# Mutational analysis of a nanobody designed against XerD

The target is the integrase/recombinase XerD from Clostridium, possibly a single domain of it.

Target sequence: MRKKLSMNKSNTMTFAMGFEEYIDNCKVRNLRSATIKRYKESINTIYKFIDSSTPLEELAKDTLDKFVINCKENLKINDVILHTYLRELKTLMYYFMRCDYIPTFKIQLTKVNKKPVETYTDG

Starting nanobody sequence: EVQLVESGGGLVQPGGSLRLSCTASGMIGRILAMGWYRQAPGNQRELAATIFRSTGDLYADSVKGRFTISRDKNTVYLQMNSLKPEDTAVYYCHLWQRLYPRVYASYWGQGTQVTVSS

The two are predicted to dock like this:
Amino acid sequence: MRKKLSMNKSNTMTFAMGFEEYIDNCKVRNLRSATIKRYKESINTIYKFIDSSTPLEELAKDTLDKFVINCKENLKINDVILHTYLRELKTLMYYFMRCDYIPTFKIQLTKVNKKPVETYTDG
Amino acid sequence: EVQLVESGGGLVQPGGSLRLSCTASGMIGRILAMGWYRQAPGNQRELAATIFRSTGDLYADSVKGRFTISRDKNTVYLQMNSLKPEDTAVYYCHLWQRLYPRVYASYWGQGTQVTVSS
């Protein structure tokens, strides 16, 4: 059985470290500061359900499915907000695949039931 | 090879302040994060604070509002105010960097003791 070569455990790349690199590369590509602020706000919520210290190697095809389950157990997240987080997670995981931090695989976002914006009338 | 030189630890009374510093030298590439983790006896090492190159600061909930992290080039600082006995721990400097495409590494300092006791 082949052991994974590692310099030591200090070489493990975590989710927060991967996110940092993604955003740093976006700055090179002229991502605006307001967009960076939006990503920072989204990731802080995502960290409530995927720990920032999670090693990148633990991210797999079912990561988004697990995230959906964890989010739905928190009744404060509606489907529109959830879909936004899923898009951002998918983008981030494809970046990790492009950089060879995780194996390449296809991520399919399942259909998200969007709640229509309801206009309330009293009568 | 990379050296992390920590300073600023010590003994302080509750309510006091300390300022930790850590300077990285040697084979320094693209620094993506510098920060501080802490370990009390019998506990796992845990994040206290880290400052990322692009995504800002990340703090443990237990230190928010009391600790402030900052970085100047290869030196990271942790200003620790309103210290409590539960802040007693060995504080380890952490560096995460990318040396080359697809080559990255984390490094840890030797640790500096912070003791908060009356």

Numbering is sequential along each chain and follows no antibody scheme. All structures and changes in binding are computational predictions, not laboratory measurements.

The site centers on a helical stretch of the target, where nonpolar A16, M17, F19 and I23 lie among acidic E20, E21 and D24. In the starting binder's CDR2, F52 and T55 rest against this surface, while R53, S54 and T55 hydrogen-bond to target E20. In CDR1, R30 forms a salt bridge with target D24, and in CDR3, W96 covers target M13 and M17. This design is the initial lead.

1. The variant combining F52H and G56D in CDR2 is predicted to bind much worse than the starting design. F52 originally lies against target A16, M17 and E20, and G56 grazes target K40. Although an aspartate might pair with that lysine, the variant has no reliable binding pose, and the effects of the two mutations cannot be separated.

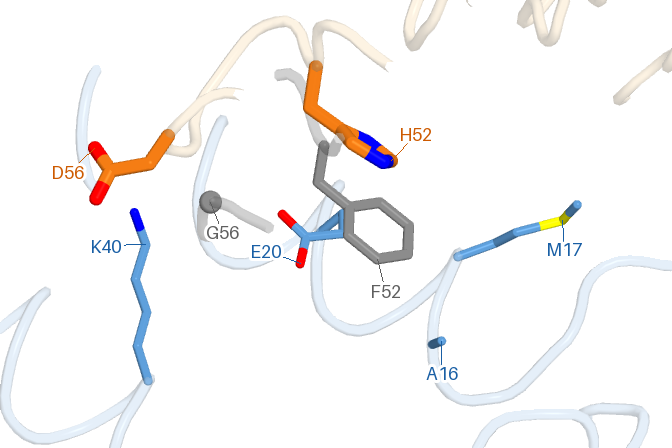
F52H and G56D, with old side chains in gray, new ones in orange, and target A16, M17, E20 and K40 in blue. Throughout, dashed lines are the polar contacts of just the one model drawn; the description keeps to bonds found in a majority of the models.

2. Together, T55I in CDR2 and W96K in CDR3 are predicted to impair binding severely. Isoleucine lacks the hydroxyl that T55 offers target E20, and lysine replaces the broad ring over target M13 and M17 with a flexible, charged chain. Either loss could explain why no dependable complex emerges.

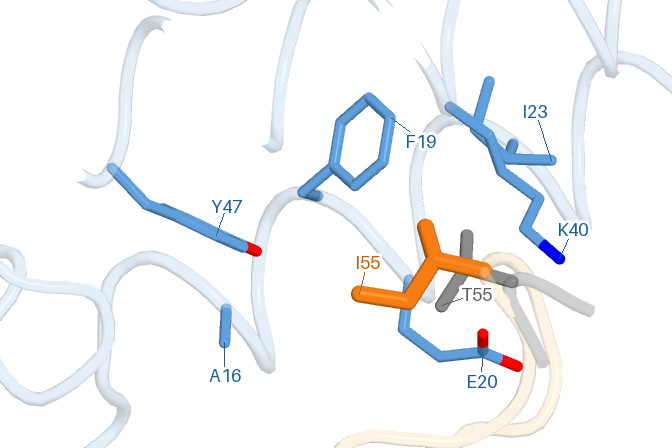
T55I near target F19, E20 and I23, with the variant overlaid on the earlier pose.

3. With Y104F and Y107F in CDR3, the nanobody is predicted to bind much better, and this variant becomes the current lead. Y104 only brushes target Y101, whereas F104 settles against target E21 in a shifted pose. Position 107 makes no lasting contact before or after. Removing the hydroxyl at 104 may permit closer packing, but neither mutation is tested alone.

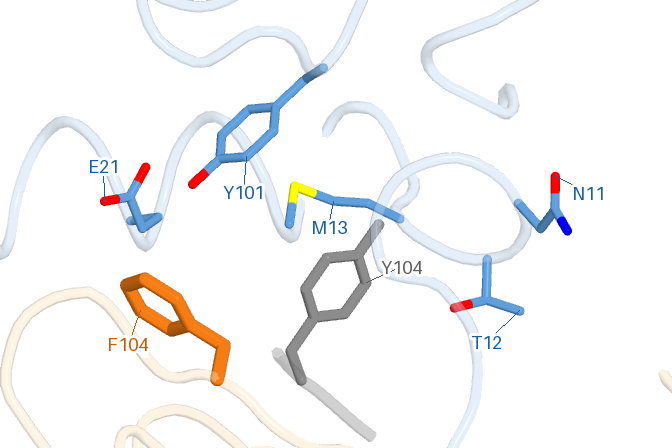
Y104F with target M13, E21 and Y101.

4. Adding L58S in CDR2 and S106R in CDR3 gives a variant predicted to bind much worse than the current lead. L58 rests on target Y47 and S52, but the smaller serine keeps only a glancing contact with the latter. R106 gains a hydrogen bond to the target T12 backbone and packs against target M17. However, the pose shifts: binder F52, T55 and W96 each lose some packing, and binder R30 and R53 approach the like-charged target K27. These costs appear to outweigh the new contacts.

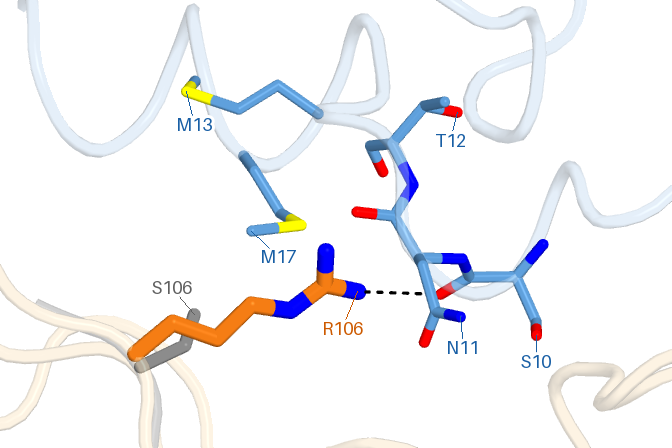
S106R near target T12 and M17, with the old binder overlaid on the new pose.

5. The CDR3 mutations H94Y and W96R are predicted to impair binding greatly. H94 has no persistent target contact, while W96 in the current lead spans target M13, M17, E20 and E21. Arginine could complement the glutamates but probably replaces the ring poorly over the methionines. The variant cannot be placed reliably, and H94Y may also contribute.

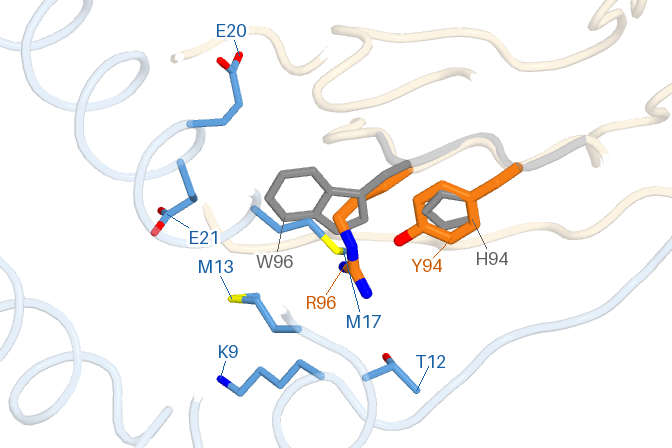
W96R and H94Y near target M13, M17, E20 and E21, with the variant overlaid on the earlier pose.

6. A variant carrying R53H and T55K in CDR2 is predicted to bind far worse. In the current lead, both positions hydrogen-bond to target E20, and T55 also fits against target F19 and I23. Lysine may be too long for this spot, although no trustworthy pose is available to confirm this or to exclude an effect of R53H.

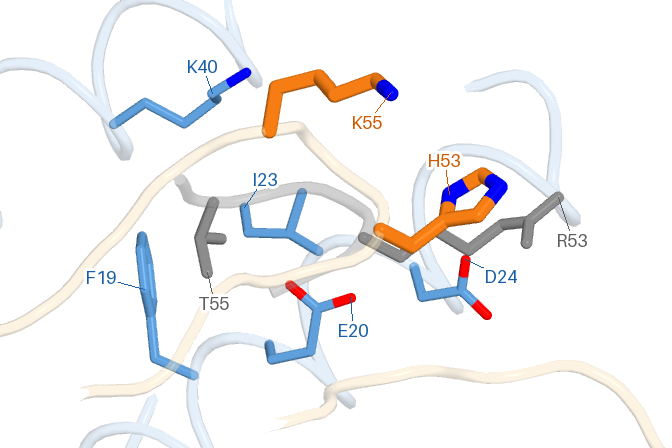
T55K and R53H near target F19, E20 and I23, with the variant overlaid on the earlier pose.

7. On its own, F52K is predicted to impair binding sharply. The phenyl ring covers target A16, M17 and E20, and with lysine the binding mode becomes uncertain. Nonpolar coverage seems to matter more here than a charge opposite to that of target E20.

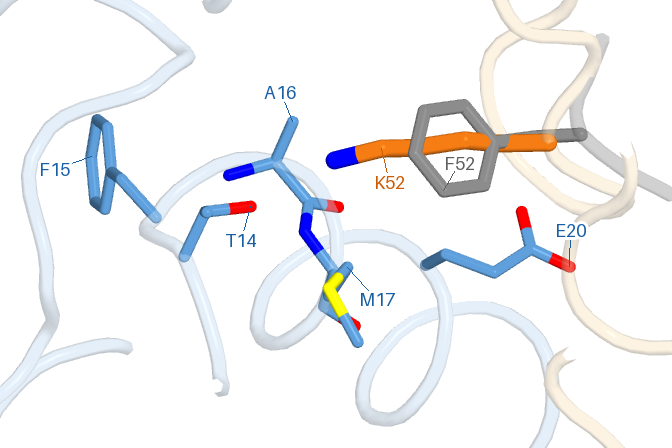
F52K near target A16, M17 and E20, with the variant overlaid on the earlier pose.

8. The single mutant F52H is predicted to bind much worse. Histidine retains a flat ring but is smaller and more polar, and no convincing pose results. Aromatic character alone appears insufficient for the patch formed by target A16 and M17.

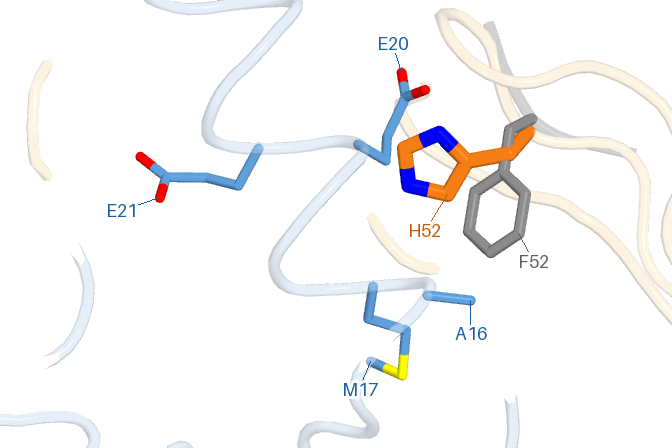
F52H near target A16, M17 and E20, with the variant overlaid on the earlier pose.

9. Pairing F52R with L58I is predicted to weaken binding greatly. Arginine puts a charge where phenylalanine meets target A16 and M17, while isoleucine changes the branching beside target Y47 and S52. The first is the more drastic substitution, but the uncertain complex cannot show how much each matters.

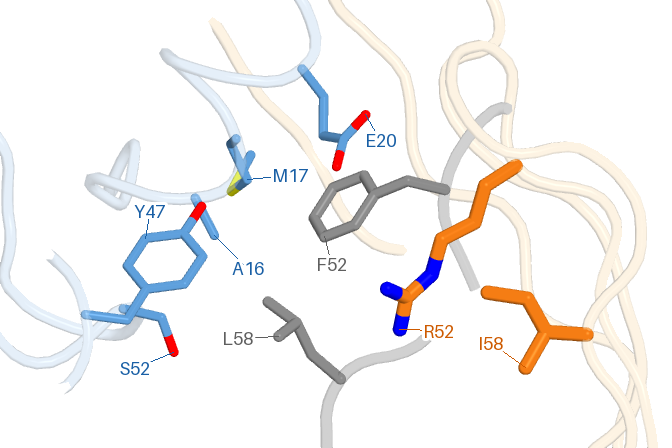
F52R and L58I with target A16, M17, E20, Y47 and S52.

10. When F52R accompanies W96D, the nanobody is predicted to bind far worse. The rings bordering target M17 are both removed, and no well-defined pose remains. Aspartate at 96 might also be repelled by target E20 and E21.

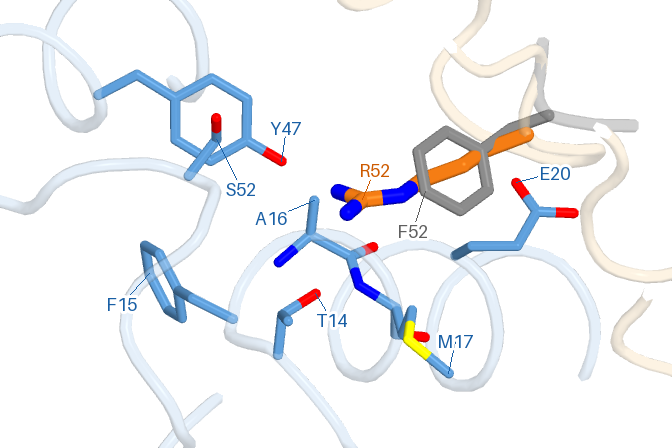
F52R near target A16, M17 and E20, with the variant overlaid on the earlier pose.

11. The CDR1 mutation L32R is predicted to improve binding, and it joins Y104F and Y107F in the current lead. Leucine merely leans on target D24. Arginine lies against target E20 and D24 and forms salt bridges with E20, E21 and D24, so its long, positive side chain appears well matched to this acidic cluster. As the pose adjusts, binder S54 gains a backbone hydrogen bond with target K27, and binder R98 pairs with target E21.

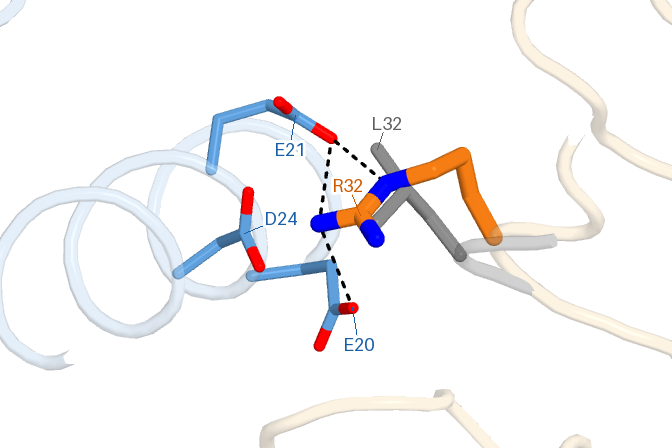
L32R with target E20, E21 and D24.

12. Combining S54Y in CDR2 with R98K in CDR3 is predicted to impair binding strongly. Tyrosine packs along the target helix but gives up serine's side-chain hydrogen bonds to target E20 and D24, along with backbone bonds to K27 and K40. The salt bridge from binder position 98 moves from target E21 to D24. In the altered pose, binder R32 loses its bridges to target E20 and E21, suggesting that added packing cannot replace the polar network.

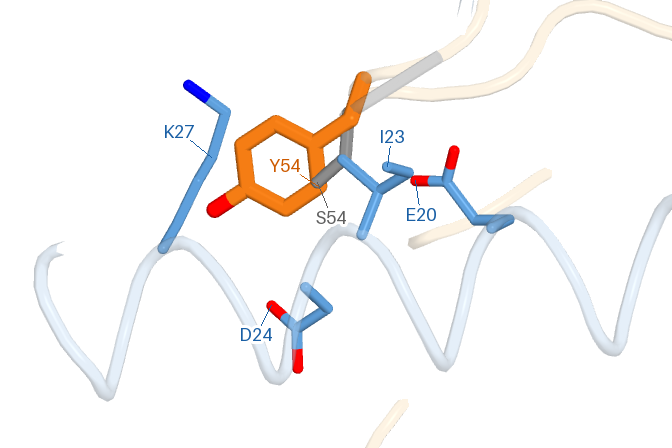
S54Y with target E20, I23, D24 and K27.

13. The variant with T55R in CDR2 and R102Y in CDR3 is predicted to bind much worse. R102 only skims target C99, whereas T55 sits against target F19 and I23 while bonding to E20. Crowding at 55 is a plausible cause, but the mutations are not separated and the new pose is unreliable.

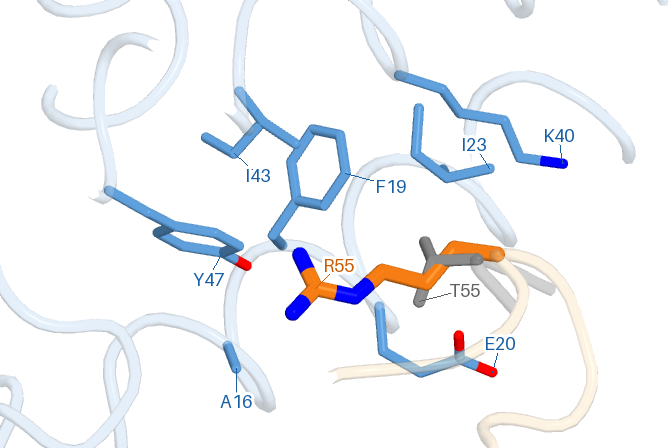
T55R near target F19, E20 and I23, with the variant overlaid on the earlier pose.

14. Introduced alone, F52R is predicted to impair binding severely. Without the ring against target A16, M17 and E20, the nanobody finds no clear placement. As with lysine and histidine, the likely problem is a polar group on a largely nonpolar patch.

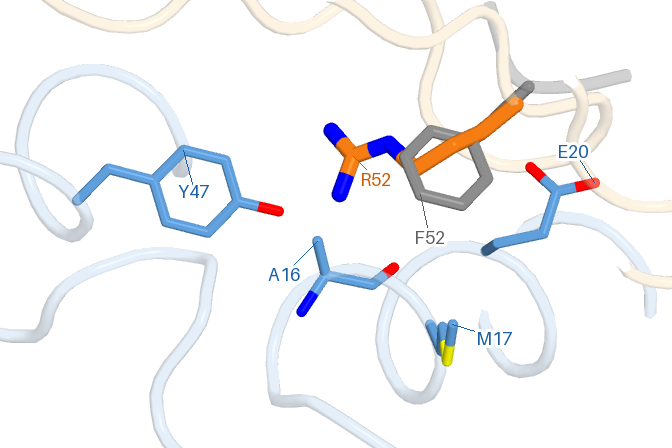
F52R near target A16, M17, E20 and Y47, with the variant overlaid on the earlier pose.

15. With R32Y and S54Y, the nanobody is predicted to bind far worse. Tyrosine at 32 cannot form arginine's salt bridges to target E20, E21 and D24, and at 54 it probably cannot reproduce serine's close hydrogen bonds. The modelled complex is too uncertain to reveal replacement contacts.

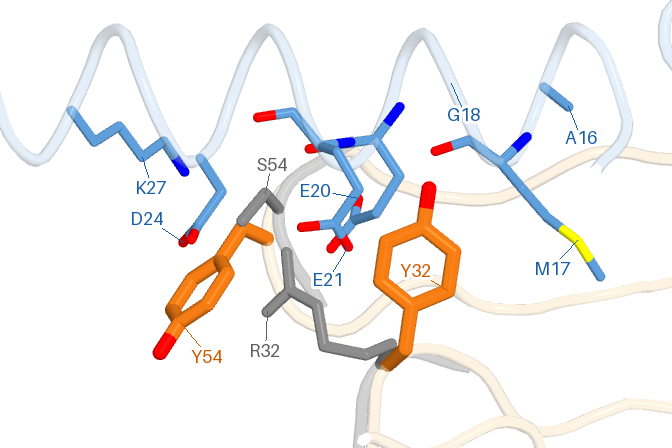
R32Y and S54Y near target E20, E21, D24 and K27, with the variant overlaid on the earlier pose.

16. Together, R30D in CDR1 and Y100R in CDR3 are predicted to improve binding, and both are retained. Position 30 loses its salt bridge to target D24, and neither new side chain touches the target consistently. Binder R102 gains packing against target Y101, but the contacts do not clearly explain the improvement.

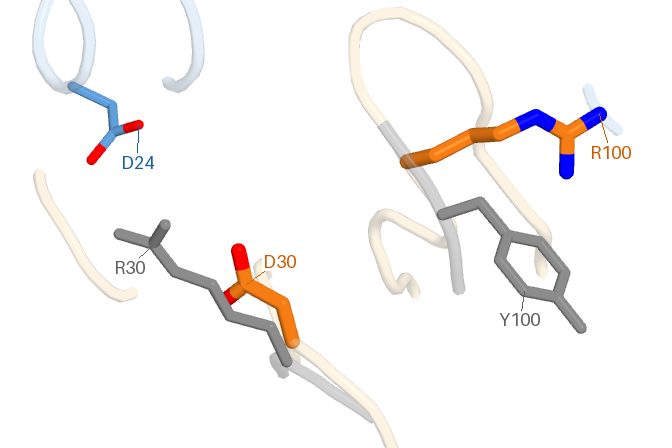
R30D and Y100R with target D24.

The best design carries R30D, L32R, Y100R, Y104F and Y107F, and is predicted to bind much better than the starting nanobody.

Final sequence: EVQLVESGGGLVQPGGSLRLSCTASGMIGDIRAMGWYRQAPGNQRELAATIFRSTGDLYADSVKGRFTISRDKNTVYLQMNSLKPEDTAVYYCHLWQRLRPRVFASFWGQGTQVTVSS

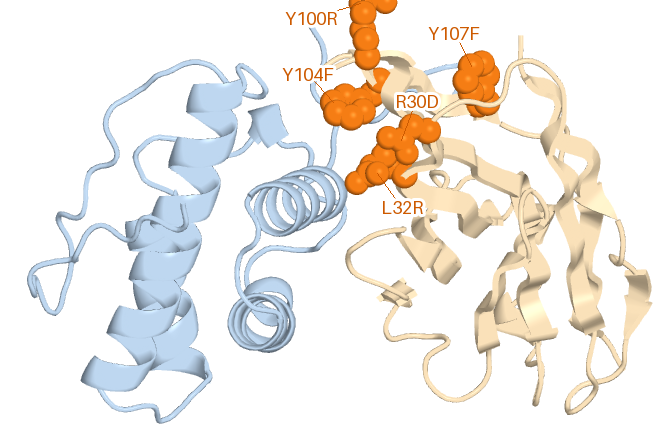
The final complex, with the target in pale blue, the binder in pale orange, and side chains that differ from the start as orange spheres.

Against this target, the predictions favor positive side chains at binder positions 32 and 98, facing the acidic cluster of target E20, E21 and D24. Alongside them, they favor hydrophobic packing: F52 over target A16 and M17, W96 over M13 and M17, F104 against M13, E21 and Y101, and L58 against Y47. Small hydroxyl-bearing residues at binder positions 54 and 55 supply hydrogen bonds to target E20. The evidence is clearest for R32 and F52, since the other positions change only in pairs. The predictions disfavor polar or charged replacements for F52 and, less certainly, a charge at 96 or added bulk at 54 and 55. Positive charge appears useful where it reaches the acidic cluster without sacrificing nonpolar packing or existing hydrogen bonds.